The target was a STAS-like domain-containing protein from Anaerobutyricum hallii, possibly a single domain of the full protein. Its binding site spanned helices and loops and mixed hydrophobic side chains with acidic and basic ones. The binder was a helical minibinder of 93 residues. All structures and changes in binding were computed, not measured in the laboratory.

Target sequence: MTTIKVNEFLETAFDMEYAEILKEKIMPYIESDKHVLLDFKGVEHFTPLFFNTSLCSILFDIGKEKYDNLITVFNLPDYAKDSYNECYEDTIDNHFEGLNKYELRELGYKLLNIDEEDN

Starting binder sequence: SNPLDELLRVVRTPSDLIEFVLSKAKKQGISLAEFLEQLIAATRAQIAAETDPDRIEGYELILARLRQLLPDAEREARTGGGGPFSRQAARIR

Predicted starting complex, target first:
């Protein structure tokens, strides 16, 4: 059982670039069916995009049962735990089919209607 | 997988889309406009293959947003700033 200390290579968990770095560190363990512990102590500025691109991308690819058997997450700051859990649950809900037509339309409207929310 | 499929898995907000384009273009070593054109092409291909009119509507809304961003990406490359991509890149710092 191996522990990856994420703060040894990431100071922040803000964007997709950092998420891809983390995923690259994890994938050898996934490919060899070895359990890995991820220690996030000292990492800050977590975003849903980070989780969706790293951990939840792996969750999507290998499924809930295998993910829970191979990956353990430690020491997320309190504000990031809720974000991770939300990304985790969203991924489980979309595991086999992706966005249904209602979700796809809602995403389209949200992205197109930027002036009201994220300007 | 194609870039539209990844967009649909990870992007939830307008800011996420901007960051997605920034990160993917950087990783591929291409311009923002070049990556946006890849997304536009993938979205058009998905529309052409889709038969459910409700799903087509969803993809067309995404396509419309991508097409809105293309002039911004082209302009910011010429001017070095002043748009959504430059603002998002500054927020990371």
């Amino acid at each position: 059982m191996t522990t990856i200390k994420v703060n040894e290579f990431l100071e922040t968990a803000f964007d997709m670039e950092y998420a891809e770095i983390l995923k690259e560190k994890i994938m050898p363990y996934i490919e060899s069916d070895k359990h890995v512990l991820l220690d996030f102590k000292g990492v800050e500025h977590f975003t849903p995009l980070f989780f969706n691109t790293s951990l939840c991308s792996i969750l999507f690819d290998i499924g809930k049962e295998k993910y829970d058997n191979l990956i353990t997450v430690f020491n997320l700051p309190d504000y990031a735990k809720d974000s991770y859990n939300e990304c985790y649950e969203d991924t489980i809900d979309n595991h086999f089919e992706g966005l249904n037509k209602y979700e796809l339309r809602e995403l389209g409207y949200k992205l197109l209607n930027i002036d009201e929310e994220d300007n | 997988s194609n870039p539209l499929d990844e967009l649909l898995r990870v992007v939830r907000t307008p800011s996420d889309l901007i960051e997605f384009v920034l990160s993917k273009a950087k990783k591929q070593g291409i311009s923002l406009a070049e990556f946006l054109e890849q997304l536009i092409a993938a979205t058009r291909a998905q529309i052409a293959a889709e038969t459910d009119p409700d799903r087509i509507e969803g993809y067309e809304l995404i396509l419309a947003r991508l097409r809105q961003l293309l002039p911004d990406a082209e302009r910011e490359a010429r001017t070095g700033g002043g748009g959504p991509f430059s603002r998002q890149a500054a927020r990371i710092r």

In the starting model, binder helices 1 and 2 lay against target Met16, Leu49 and Asn52, with helix 2 also reaching the acidic Asp15, Glu17 and Glu20. Binder helix 4 followed the target helix running from Lys101 to Leu112, and helix 5 touched target Phe14. Each variant was made from, and compared with, the best design so far, termed the baseline.

With alanine in place of Val10 and aspartate in place of Glu19, the binder was predicted to bind the target worse. In the baseline, Val10 in helix 1 rested on target Leu49 and Asn52, while Glu19 in helix 2 met Leu49 and the like-charged Asp15. The variant could not be placed reliably. It removed hydrophobic surface and kept the negative charge, but neither swap was tested alone.

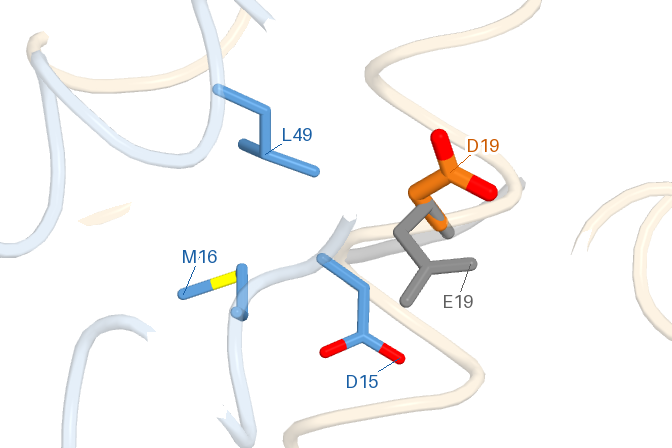
Aspartate in place of Glu19 near target Asp15, Met16 and Leu49, with the old side chain gray, the new one orange and target residues blue. Each close-up shows one of several predicted models, with close polar atoms joined by dashes; the text counts only contacts that most of the models share.

Arginine in place of Ser15 left the predicted hold on the target about as it was. Ser15, in helix 2, only grazed target Asp118, and arginine made no lasting contact despite its complementary charge. The swap was not kept.

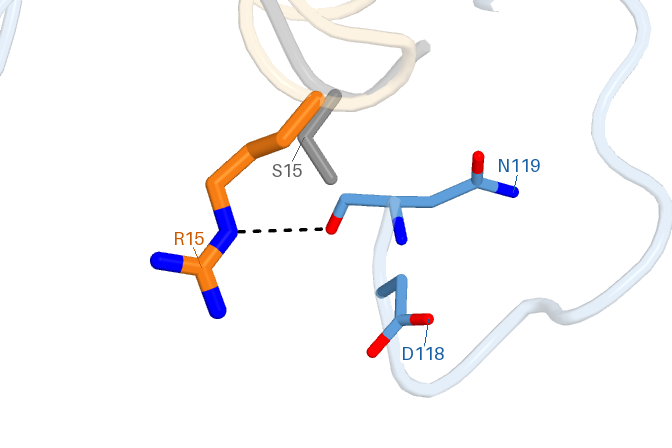
Arginine in place of Ser15, with target Asp118 and Asn119.

The variant with glutamate in place of Arg9 was expected to bind worse. Arg9, in helix 1, had lain against target Phe60, and the variant had no well-defined position on the target. An aromatic ring generally pairs better with a long cationic side chain than with a carboxylate, which may explain the loss.

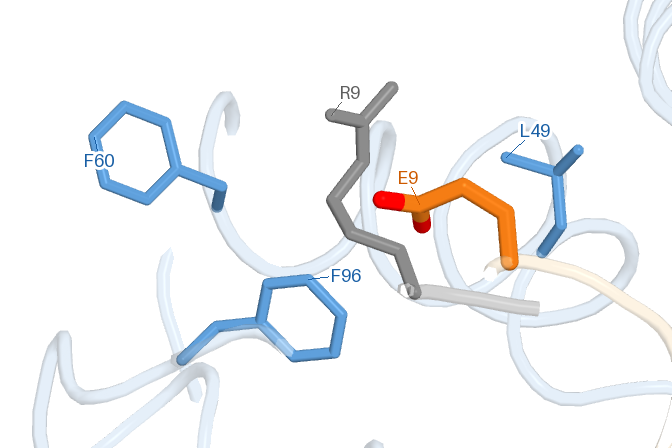
Glutamate in place of Arg9, with target Leu49, Phe60 and Phe96.

With phenylalanine in place of Asp54, modelled binding was about the same. Asp54, in helix 4, formed a salt bridge with target Lys101, whereas the ring lay against Lys101, Tyr102 and Arg105. Broader packing may have offset the lost charge pair. Asp54 was retained.

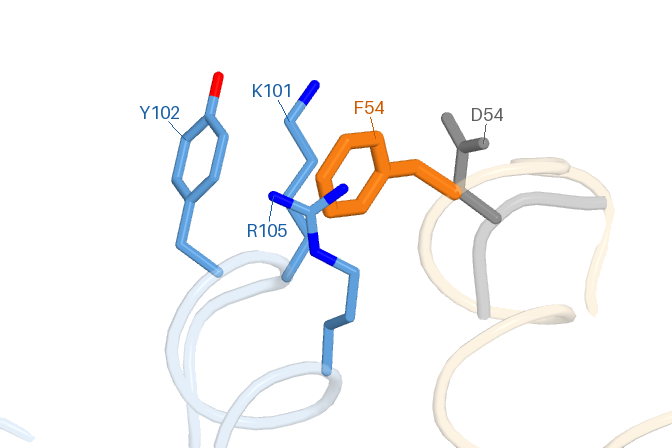
Phenylalanine in place of Asp54, with target Lys101, Tyr102 and Arg105.

Methionine in place of Pro14 left the computed hold essentially unchanged. Pro14, at the start of helix 2, sat against target Lys110, while methionine only brushed Leu111. The proline contact therefore seemed to contribute little, and the baseline stood.

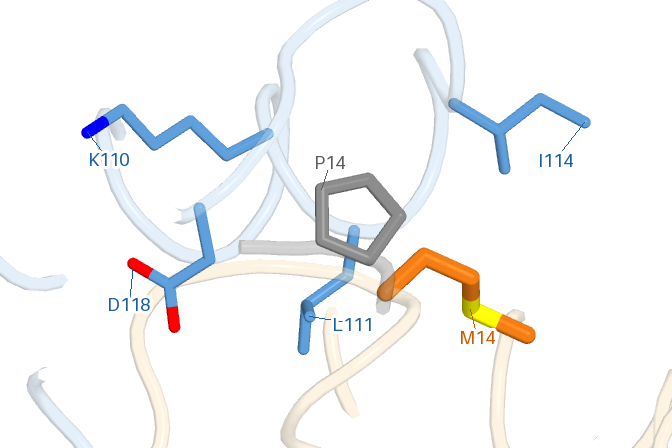
Methionine in place of Pro14, with target Lys110, Leu111, Ile114 and Asp118.

The variant with methionine in place of Phe20 and glutamate in place of Arg44 was predicted to bind better. Position 20, in helix 2, contacted target Met16 with either hydrophobic side chain, and position 44, in helix 3, had no stable target contact before or after. The contacts did not explain the gain or assign it to either swap. Both entered the baseline.

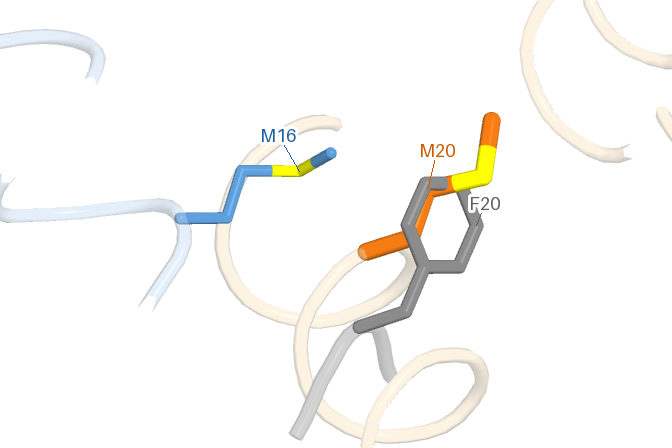
Methionine in place of Phe20, with target Met16.

With glutamine in place of Gly58, predicted binding was far worse. Gly58, in helix 4, lightly touched target Leu104, Arg105 and Gly108, and the variant yielded no dependable complex. The two helices probably approached too closely here to admit a long side chain.

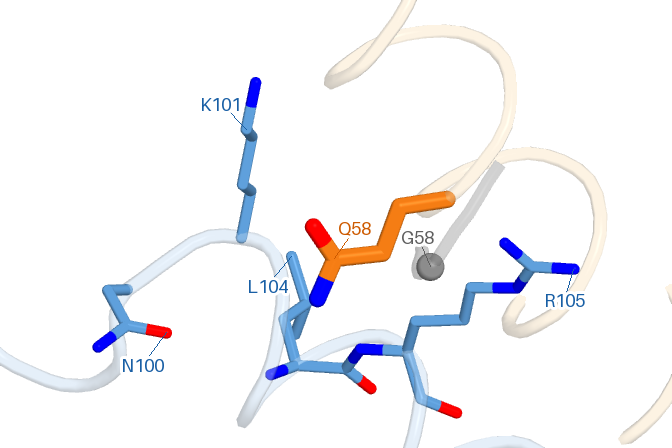
Glutamine in place of Gly58, overlaid on the baseline pose, with target Asn100, Lys101, Leu104 and Arg105.

Glycine in place of Glu19 tightened the predicted hold. Glutamate had pressed against target Leu49 and Asp15, whereas glycine only skimmed them. Relief of repulsion from Asp15 was a likely cause, consistent with the earlier aspartate variant, which kept the charge and did not improve. Elsewhere, binder Val10 gained a backbone hydrogen bond to target Asn52, binder Arg12 and Asp16 reached target Pro48, and binder Arg9 lost its contact with target Phe60. Gly19 was carried forward.

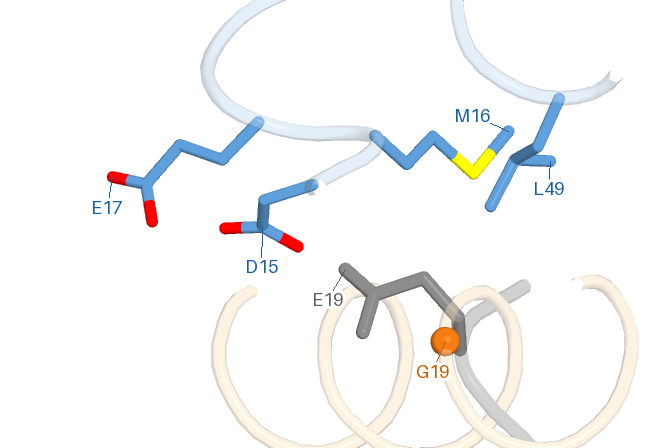
Glycine in place of Glu19, with target Asp15, Met16, Glu17 and Leu49.

The variant with lysine in place of Val10 and phenylalanine back in place of Met20 was expected to bind better. Lys10 kept the backbone hydrogen bond and packing with target Asn52 but exchanged Leu49 for Thr53, while Phe20 covered both Met16 and Leu49. Binder Arg12 gained a salt bridge with target Asp90, and binder Glu6 lost contact with target Met16. Lysine may have suited its polar neighbours while the ring took over the leucine, although the two effects were not separated. Both swaps were kept.

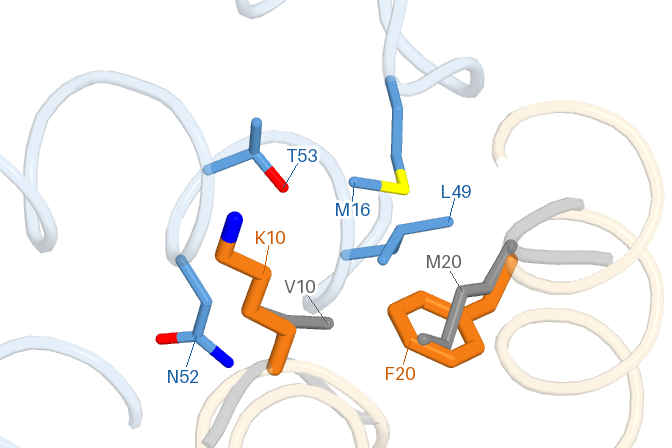
Lysine in place of Val10 and phenylalanine in place of Met20, with target Met16, Leu49, Asn52 and Thr53.

With tyrosine in place of Ser23, modelled binding improved. Ser23, in helix 2, touched only target Met16, whereas tyrosine extended to Glu17, plausibly burying more of that target helix. Binder Leu61 also gained contact with target Leu112. The improvement came although binder Phe20 lost target Leu49 and binder Lys27 lost its salt bridge with target Glu20. Tyr23 joined the baseline.

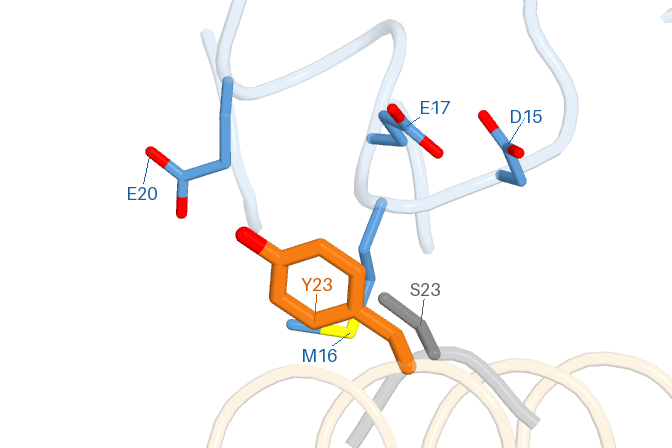
Tyrosine in place of Ser23, with target Asp15, Met16, Glu17 and Glu20.

Tyrosine in place of Asp16 left the predicted hold far looser. Asp16, in helix 2, had nestled against target Pro48 and Leu49 and hydrogen-bonded to the Leu49 backbone. No reliable arrangement emerged for the variant. A short carboxylate is well suited to a backbone amide, and a bulky ring probably could not reproduce that geometry.

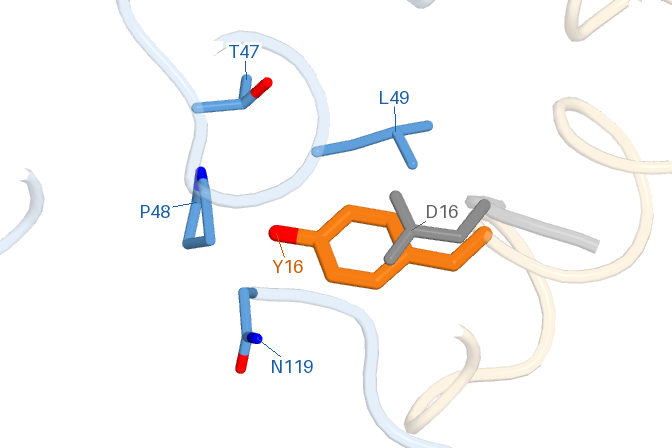
Tyrosine in place of Asp16, with target Thr47, Pro48, Leu49 and Asn119.

The variant with tryptophan in place of Leu8 and methionine in place of Ile92 was computed to bind worse. In helix 1, Trp8 kept the contact with target Leu99 and added Leu104 and Leu107. In helix 5, Met92 kept target Phe14 and Asp15 and added a backbone hydrogen bond to Tyr18. These added contacts did not account for the decline, which could not be traced to one swap.

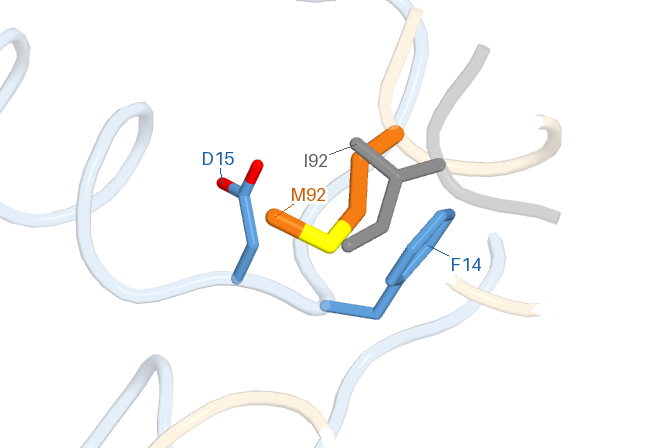
Methionine in place of Ile92, with target Phe14 and Asp15.

With phenylalanine in place of Val11, the binder was predicted to bind far worse. Val11, in the loop between helices 1 and 2, had fitted against target Leu111, and the variant could not be positioned with confidence. Because both side chains are hydrophobic, excess size was the likelier cause.

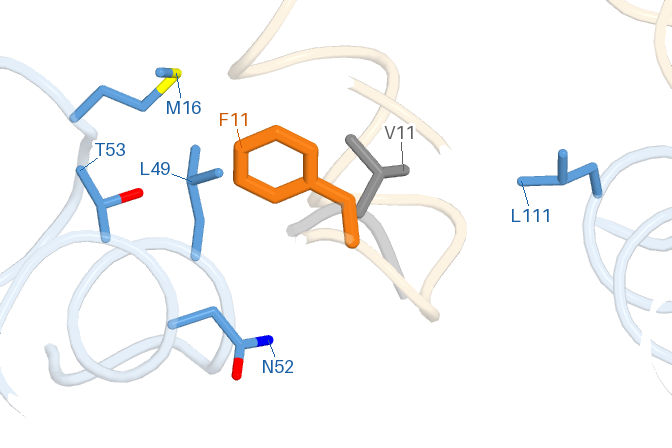
Phenylalanine in place of Val11, with target Met16, Leu49, Asn52, Thr53 and Leu111.

Lysine in place of Arg12 left the modelled hold much as it was. Either loop residue contacted target Pro48 and formed a salt bridge with Asp90, suggesting that either cation sufficed. Lysine also lay against Asp90, and binder Asp54 gained a salt bridge with target Arg105, without evident benefit. Arg12 was retained.

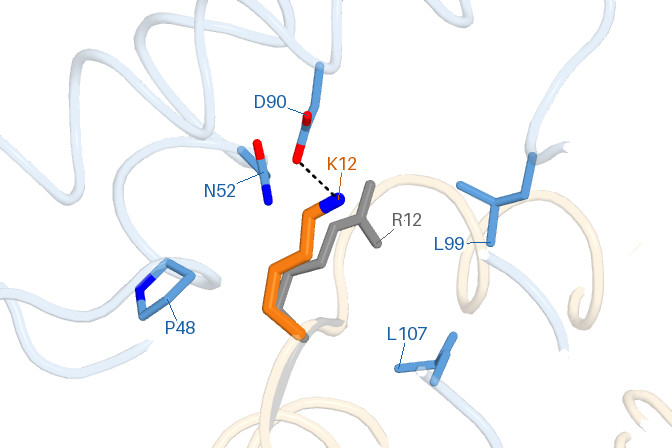
Lysine in place of Arg12, with target Pro48, Asn52, Asp90, Leu99 and Leu107.

The variant with aspartate in place of Ile62 and valine in place of Ala64 was expected to bind far worse. In helix 4, Ile62 had marginal contact with target Leu104, Leu107, Gly108 and Leu111, and Ala64 sat against Leu112. The placement of the variant was uncertain. A charge beside the leucines, crowding at Leu112 or a destabilized binder helix could each have contributed.

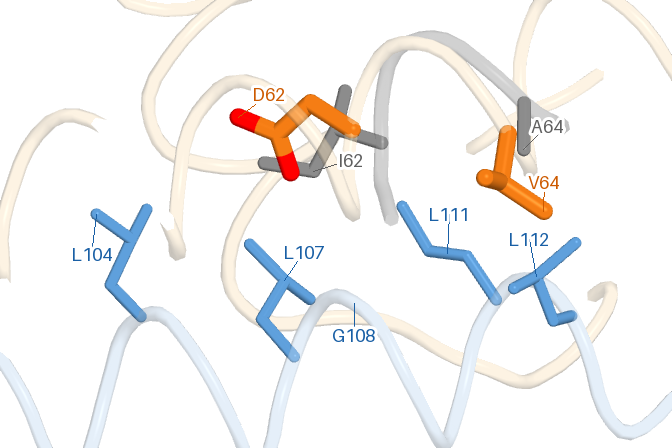
Aspartate in place of Ile62 and valine in place of Ala64, overlaid on the baseline pose, with target Leu104, Leu107, Gly108, Leu111 and Leu112.

With serine in place of Arg9 and tyrosine in place of Arg65, computed binding was worse. Arg9 again lay on target Phe60 in this baseline, whereas serine only grazed Asn52. In helix 4, Tyr65 preserved packing with target Leu111 and Leu112 but lacked the hydrogen bond from arginine to the Leu111 backbone. Either loss may have mattered, and new contacts from binder Leu8 to target Leu104 and binder Pro14 to target Leu111 did not compensate.

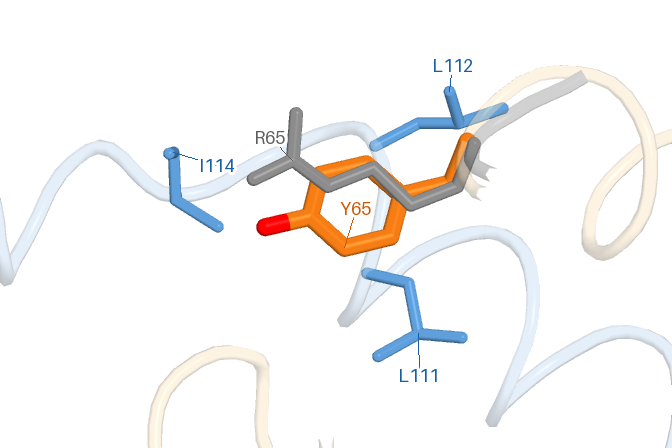
Tyrosine in place of Arg65, with target Leu111, Leu112 and Ile114.

Histidine in place of Lys10 loosened the predicted hold. Both residues contacted target Asn52 and Thr53 and made the backbone hydrogen bond to Asn52, and binder Gln88 newly touched target Phe14. The contacts thus offered no explanation, although the charge or flexibility of lysine may have mattered. Lys10 was retained.

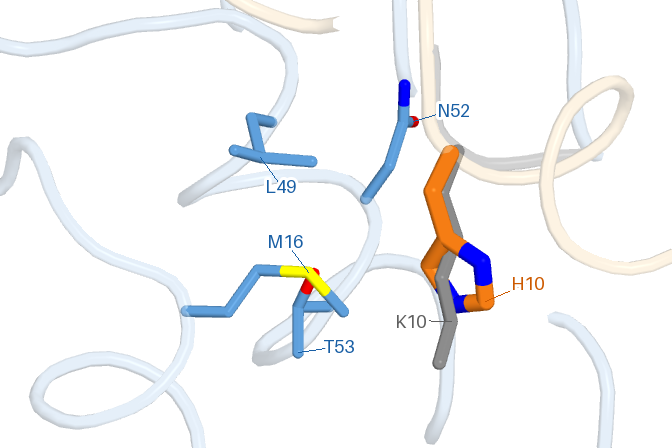
Histidine in place of Lys10, with target Met16, Leu49, Asn52 and Thr53.

The best design overall carried lysine in place of Val10, glycine in place of Glu19, tyrosine in place of Ser23 and glutamate in place of Arg44. It was predicted to bind far better than the starting design, and its interface was modelled with confidence.

Final binder sequence: SNPLDELLRKVRTPSDLIGFVLYKAKKQGISLAEFLEQLIAATEAQIAAETDPDRIEGYELILARLRQLLPDAEREARTGGGGPFSRQAARIR

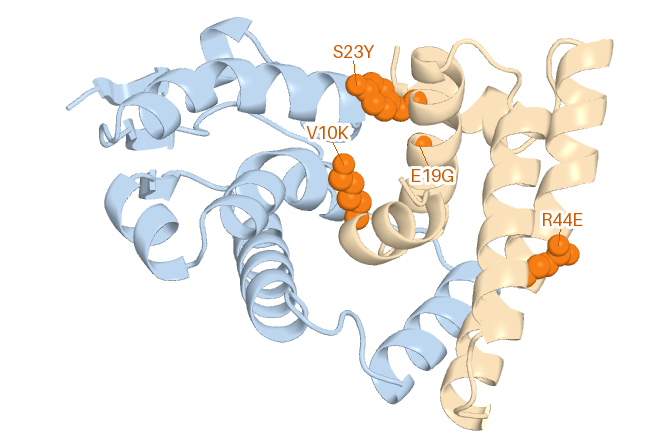
The final complex, with the target pale blue, the binder pale orange and side chains that differ from the start shown as orange spheres.

Taken together, the predictions favored a binder that engaged two main surfaces. Around target Met16 and the stretch from Pro48 to Thr53, they favored lysine at binder position 10, a short hydrogen-bond acceptor at 16, uncharged glycine at 19, a hydrophobic residue at 20 and tyrosine at 23. Nearby, binder Arg9 met target Phe60, and either arginine or lysine at 12 paired with target Asp90. Along the leucine-rich target helix, the favored binder had compact Val11 and Gly58, nonpolar Leu61, Ile62 and Ala64, and Arg55 and Arg65 bonded to the target backbone, although of these only positions 11 and 58 were tested alone. Binder positions 14, 15 and 54 tolerated the swaps tried. The predictions argued against acidic residues at 9 and 19, histidine at 10, bulky side chains at 11, 16 and 58 and, less certainly, a charge at 62. Additional contacts did not by themselves improve predicted binding.